# Substitutions in a nanobody directed at a response regulatory domain

The target was a response regulatory domain-containing protein from Planctomycetota. Its binding site consisted largely of loops and an adjacent helix.

Target sequence: MPSARILIVEDERQIVDTLRDLFEQNGYETEVALNKQVAVTILQERKMDLAIISTMVQEIPGVEILHEVRKIIPNIPIIVMSNQKSKRLELSFLKAGANIFVVKPLESIFILRTIENLLKACLTPSVTKKTRAYSKNKK

Starting nanobody (VHH) sequence: EVQLVESGGGLVQPGRSLTLSCAASGFTISRYAMGWYRQAPGKQRELVAAQYSRLTYYADSVKGRFTISRDNAKNSIYLQMNSLRPEDTALYYCAAFNMSTNDLYWGQGTQVTVSS

This is the structural model for those sequences.
């Protein structure tokens, strides 16, 4: 299988460099967007398998970036990175379509483990998700 | 109508291999998170492998022995199961998840029995 490609939407250089190096050392390819417009351009030109989006990028709320990403790739997994440990903020991003919310600073083992278990989370039925067993109306 | 049809199950001796197939219809598998669950008698259903695009997941109990793959032209996914063990005995289900609608679909299952 070709390497999975991760889009990083973050404008803080040190965080970008850390994540890019970490992911590339672990067999991922990366694309970096320092703003919303670059993120949209990348998504239109290249296949991305996962997006990691900060809650604020160059004064643009990450939720706006998340909505643009979902318009282009509706089923892409999305991790949101926050400077704030806030349950209200977390719930608002999850409600808006993020799959995982993490708080900076990011420990390497935790972010890599988060990616490893992402599909398990998506395919595991839960009482808090709307899941439809079988076909839409029958099985 | 979404359908998932598994095949390839059977009775095999420990250490042998099997390949499971899941033919999908009513949707394009490349747009879904696809997975293999298993359920042994009296146990909870367990996700053993999953794939979305170039991302994969394997349960620890099957890492290095099982491989999920897909053929988009045949709209099918596969589970290659090597070095089978008696504890791999279960009914294996193909699953598909649509992240846009939150719909989760299951196949009917194919039985794998690993016994001496």
């Amino acid at each position: 299988m070709p390497s999975a490609r991760i889009l990083i939407v973050e404008d803080e250089r040190q965080i970008v460099d850390t994540l890019r190096d970490l992911f590339e050392q672990n067999g991922y390819e990366t694309e970096v967007a320092l703003n919303k417009q670059v993120a949209v351009t990348i998504l239109q030109e290249r296949k991305m398998d996962l997006a990691i989006i900060s809650t604020m990028v160059q004064e643009i709320p990450g939720v706006e970036i998340l909505h643009e990403v979902r318009k282009i790739i509706p089923n892409i997994p999305i991790i949101v990175m926050s400077n704030q440990k806030s349950k209200r903020l977390e719930l608002s991003f999850l409600k808006a379509g993020a799959n995982i919310f993490v708080v900076k600073p990011l420990e390497s083992i935790f972010i890599l483990r988060t990616i490893e278990n992402l599909l398990k989370a998506c395919l595991t039925p839960s009482v808090t998700k709307k899941t439809r067993a079988y076909s839409k109306n029958k099985k | 109508e979404v359908q998932l049809v598994e095949s390839g199950g059977g009775l095999v001796q420990p250490g042998r291999s099997l390949t499971l197939s899941c033919a999908a219809s009513g949707f394009t598998i490349s747009r879904y998170a696809m997975g293999w669950y298993r359920q042994a008698p009296g146990k909870q259903r367990e996700l053993v492998a999953a794939q979305y695009s170039r991302l994969t997941y394997y349960a620890d109990s099957v890492k290095g022995r099982f491989t999920i793959s897909r053929d988009n032209a045949k709209n099918s996914i596969y589970l290659q199961m090597n070095s089978l063990r008696p504890e791999d005995t279960a009914l294996y289900y193909c699953a598909a998840f649509n992240m846009s609608t939150n719909d989760l679909y299951w196949g009917q299952g194919t039985q794998v029995t690993v016994s001496s």

Numbering is sequential along each chain and follows no antibody scheme. The site included the target's acidic D49, the N75–P77 loop, the helical residues L119 and L123, and a basic C-terminal stretch. All structures and outcomes here were predicted computationally, and none was measured. Each trial was compared with the parent sequence, the best design up to that point.

## Trial 1: R31H and L55N

Predicted binding of the R31H/L55N variant showed a large loss relative to the parent sequence. In CDR1, the R31 backbone had hydrogen-bonded to target N75, while L55 in CDR2 had rested against target A4 and D49. The variant could not be placed reliably, and the effects of the two substitutions could not be separated.

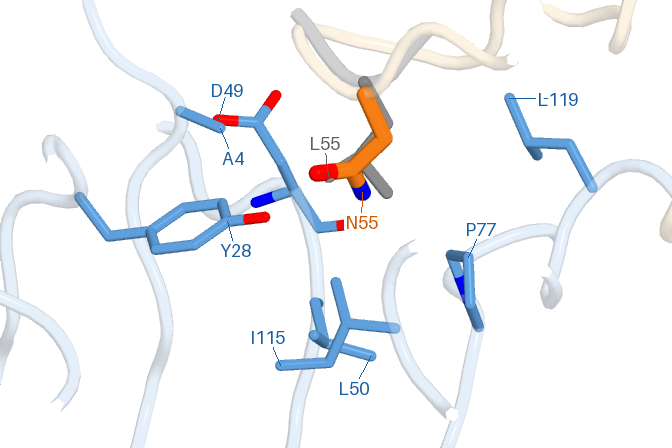
L55N overlaid on the parent pose near target A4, D49 and L119, with the old side chain gray, the new one orange and target residues blue. Here and below, any dashes link polar atoms that lie close in one sampled model; the description keeps to bonds found in a majority of the models.

## Trial 2: T56I

For T56I, the computed verdict was a roughly equivalent binder. This CDR2 threonine had grazed target E116 and L119, and isoleucine grazed only L119. New CDR3 contacts with target K130 and R132 brought no evident benefit, and the parent sequence was kept.

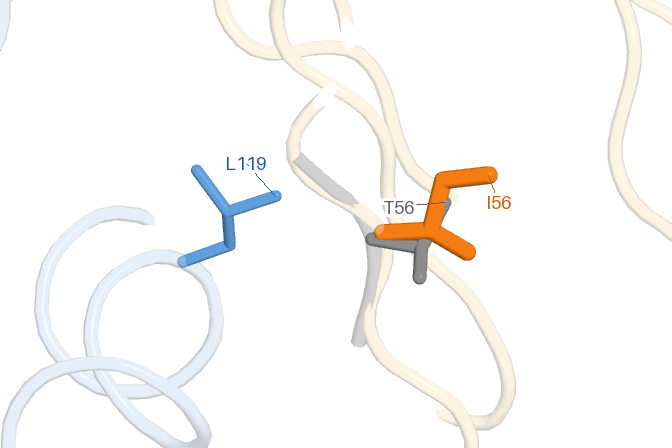
T56I beside target L119.

## Trial 3: Y52R

The predicted affinity of Y52R was far lower than that of the parent sequence. The CDR2 tyrosine had lain against target N75, I76, P77 and L119, whereas the variant had no dependable binding mode. A flexible, charged side chain probably suited this largely nonpolar patch less well than an aromatic ring.

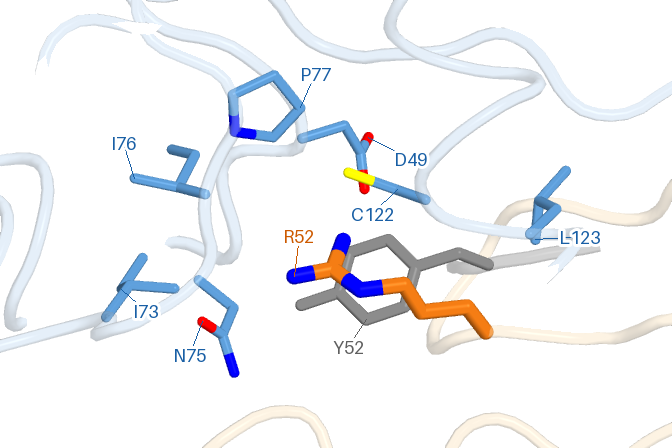
Y52R among target D49, N75, I76 and P77.

## Trial 4: L104E

Carrying L104E, the binder was expected to interact much more weakly than the parent sequence. L104 in CDR3 had packed against target P125 and formed main-chain hydrogen bonds with target R132 and Y134. No convincing complex emerged with glutamate, possibly because a carboxylate was poorly accommodated beside the proline ring and nearby backbone carbonyls.

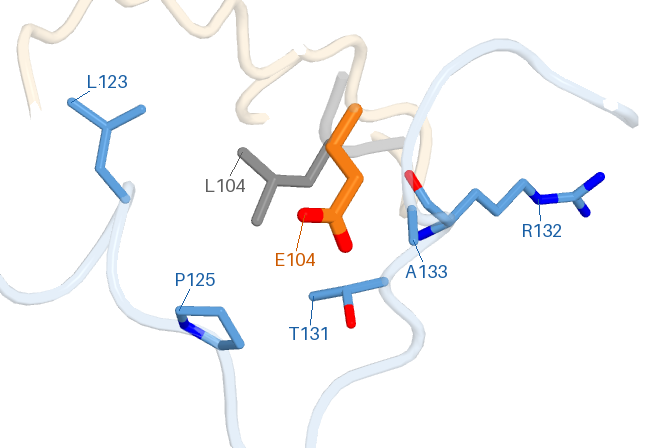
L104E overlaid on the parent pose near target L123, P125 and R132.

## Trial 5: Q51I

Modelled binding of Q51I was about level with the parent sequence. Both side chains at this CDR2 position only brushed target L119, suggesting a minor role at the interface. Binder Y57 gained contact with target N117, but the substitution was not retained.

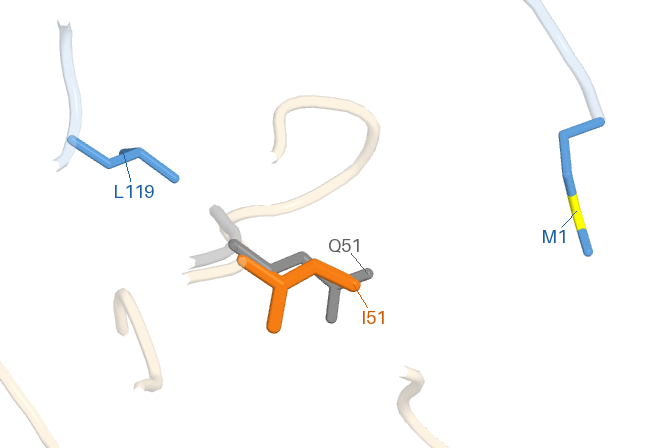
Q51I with target M1 and L119.

## Trial 6: Y52S

The prediction for Y52S was a severely impaired binder. Its position on the target was uncertain. Serine kept a hydroxyl but lacked the ring that had spanned the target's N75–P77 loop and L119. Together with Y52R, this suggested that the patch needed broad, uncharged packing from CDR2.

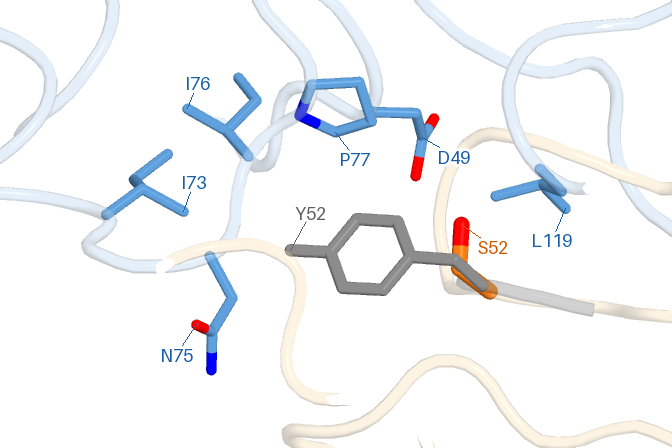
Y52S superimposed on the parent pose near target N75, I76, P77 and L119.

## Trial 7: A95F

The computed affinity of A95F fell far below that of the parent sequence. A95, at the base of CDR3, had made only marginal contact with target L123, and the variant yielded no reliable complex. The much larger ring may have crowded the target or disturbed the nanobody's own packing.

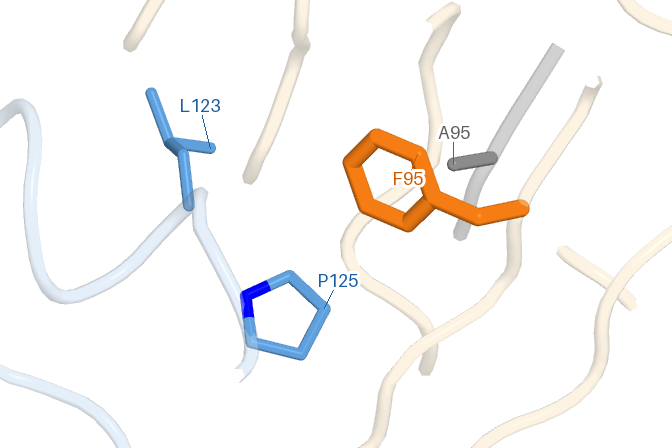
A95F near target L123 and P125.

## Trial 8: D103E

With D103E, the modelled interaction was stronger than that of the parent sequence. The CDR3 aspartate had scarcely reached target R132. Glutamate formed a salt bridge with it and packed against both it and target K130, so the extra methylene plausibly brought the charge within range. Binder F97 also gained packing with target K129, and binder N102 hydrogen-bonded to the backbone of target T128 and K130. D103E was carried forward.

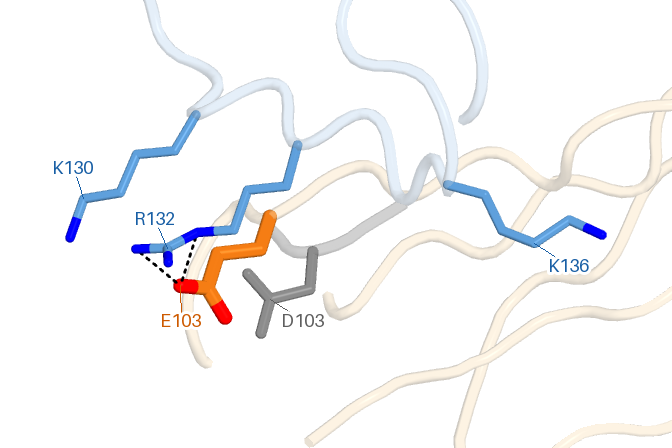
D103E with target K130, R132 and K136.

## Trial 9: R54I

Predicted binding of R54I showed a steep loss against the new parent sequence. R54 in CDR2 had formed a salt bridge with target D49, hydrogen-bonded to the backbone of target K47 and lain along target P2, S3 and A4. The variant could not be docked with confidence. Isoleucine could supply neither polar interaction, and these apparently outweighed any repulsion between arginine and target R5 or K47.

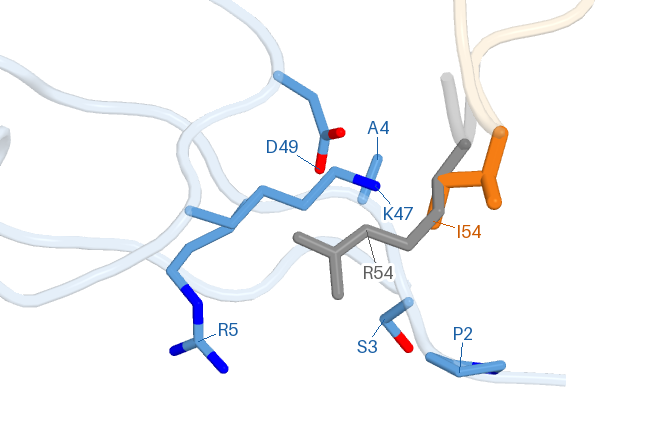
R54I overlaid on the parent pose near target P2, R5, K47 and D49.

## Trial 10: R54P

For R54P, the modelled verdict was a greatly impaired binder. Again, no trustworthy complex was obtained. Proline may have strained CDR2, but the similar result with isoleucine pointed to a shared cause, the loss of arginine's reach, charge and hydrogen bonding.

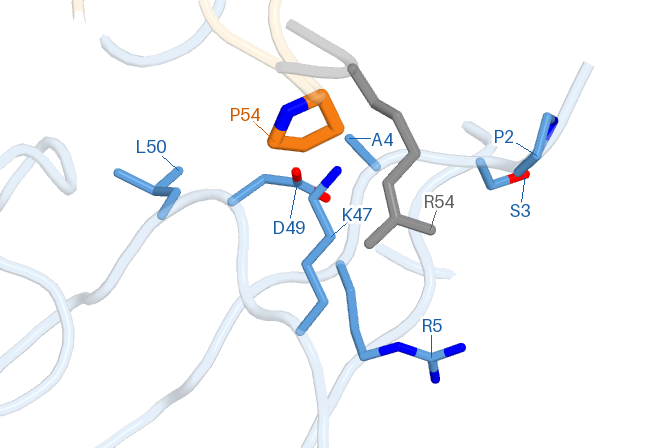
R54P overlaid on the parent pose near target A4, K47 and D49.

## Trial 11: S53G

The expected affinity of S53G was about the same as that of the parent sequence. The CDR2 serine had hydrogen-bonded to target K47 and D49, whereas glycine only skimmed D49. Hydrogen bonds from binder Y52 and S100 to target N75 were also lost. A new bond from the binder's R54 backbone to target D49 may have compensated. Serine was retained.

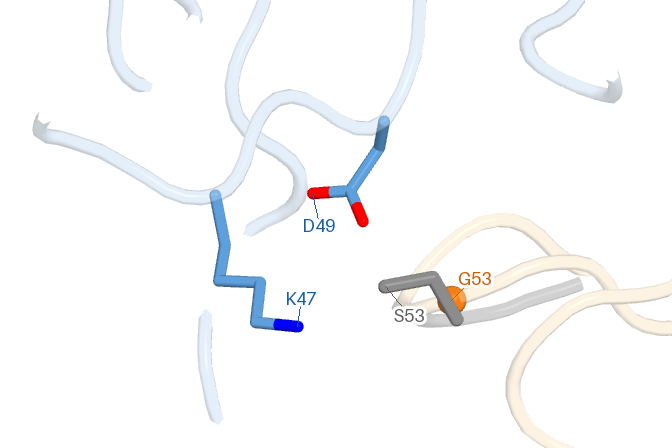
S53G beside target K47 and D49.

## Trial 12: L104P

Carrying L104P, the binder was predicted to interact far more weakly than the parent sequence. Leucine had packed against target L123 and P125, with main-chain hydrogen bonds to target K130 and R132. Proline, which is rigid and lacks an amide hydrogen, held no persistent contact. Binder F97, S100 and N102 also lost interactions, suggesting a wider disturbance of CDR3.

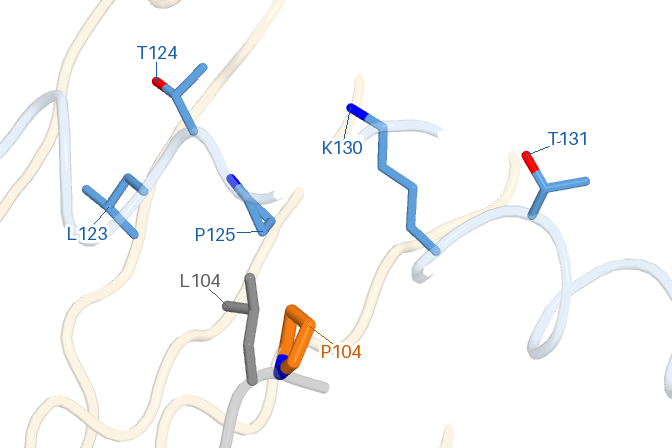
L104P near target L123, P125 and K130.

## Trial 13: N98D and L104R

Computed binding of the N98D/L104R variant showed a gain over the parent sequence. Within CDR3, residue 98 touched target N75 only lightly before and after. R104 lacked leucine's main-chain bonds but kept the packing against target P125 and hydrogen-bonded to the backbone of target L123. Unlike glutamate or proline, arginine offered a long side chain able to donate to a carbonyl.

Elsewhere, binder M99 gained a backbone hydrogen bond to target N99 and binder S100 met target R70, while some contacts with target N75 and K129 disappeared. Neither substitution was tested alone, so neither could be credited individually. Both were carried forward.

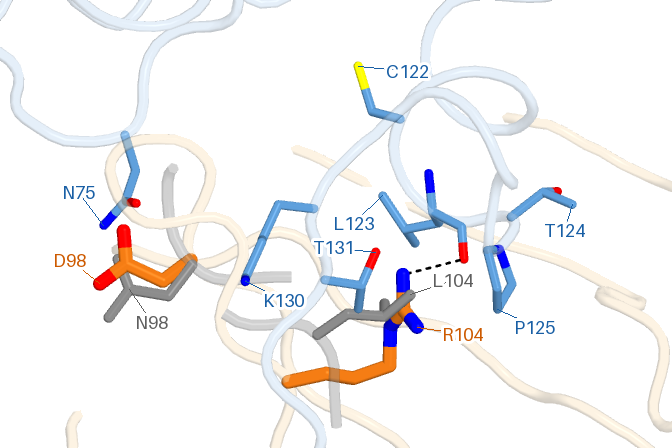
N98D and L104R with target N75, L123 and P125.

## Trial 14: N102W

The prediction for N102W was a much poorer binder than the parent sequence. The CDR3 asparagine had made glancing contact with target N99 and R132. Tryptophan merely brushed target A133, and the nanobody shifted, bringing its W106 against target K139. The bulky indole may have been incompatible with the earlier loop arrangement.

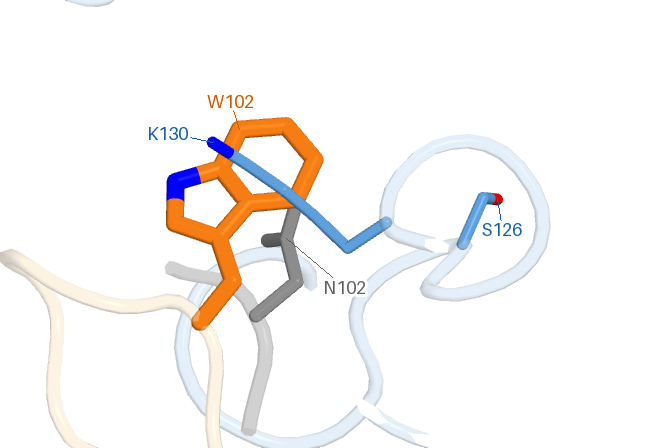
N102W near target S126 and K130, with the parent binder overlaid on the variant's pose.

## Trial 15: T56I

The predicted affinity of T56I, now made alongside N98D, D103E and L104R, was higher than that of the parent sequence. As in trial 2, this CDR2 position lost a faint contact with target E116 and kept one with target L119. The contacts therefore explained neither the gain nor the difference between the two trials. T56I was retained.

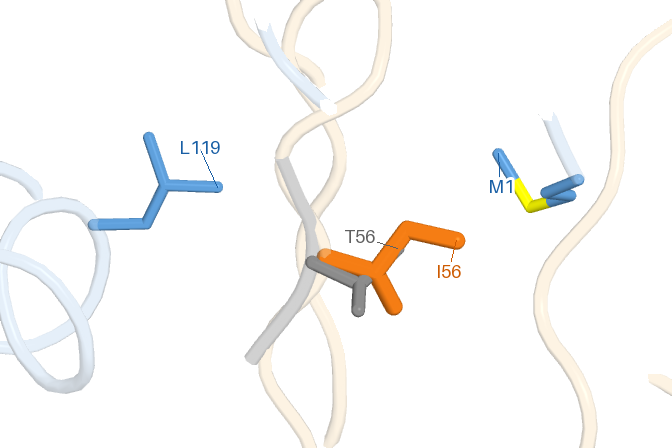
T56I with target M1 and L119.

## Final design and target preferences

The best design carried T56I, N98D, D103E and L104R. It ranked far above the starting nanobody, and its interface was predicted with confidence.

Final sequence: EVQLVESGGGLVQPGRSLTLSCAASGFTISRYAMGWYRQAPGKQRELVAAQYSRLIYYADSVKGRFTISRDNAKNSIYLQMNSLRPEDTALYYCAAFDMSTNERYWGQGTQVTVSS

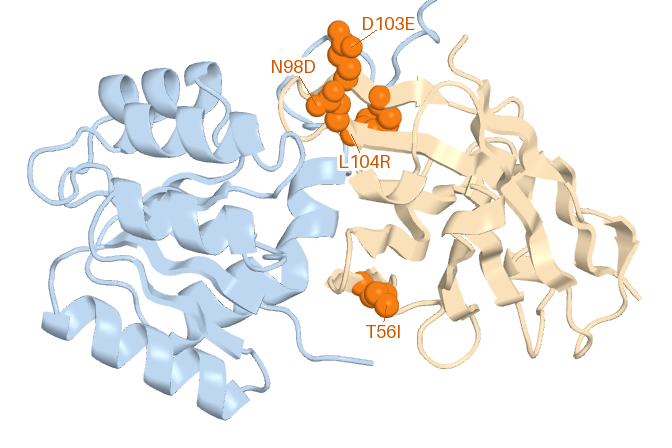
The final complex, with the target pale blue, the binder pale orange and side chains that differ from the start as orange spheres.

In CDR2, the predictions favored an aromatic Y52 against the target's N75–P77 loop and L119, and a long, cationic R54 paired with target D49. Binder A33, L47 and F97 provided nonpolar packing around target L123, whose backbone accepted a hydrogen bond from binder Y37. The backbones of binder R31 and M99 engaged target N75.

In CDR3, the predictions preferred glutamate to aspartate at 103, probably for its reach toward the target's basic stretch. They also favored R104, beside target L123 and P125, in combination with D98. Isoleucine at binder position 56 helped only in the later background, while Q51I and S53G were tolerated.

The models disfavored arginine or serine at binder position 52, removal of arginine at 54, glutamate or proline at 104, bulky aromatics at 95 or 102, and the R31H/L55N pair. As positions 95 and 102 showed, sparse contact with the target did not mean that a larger side chain would be tolerated.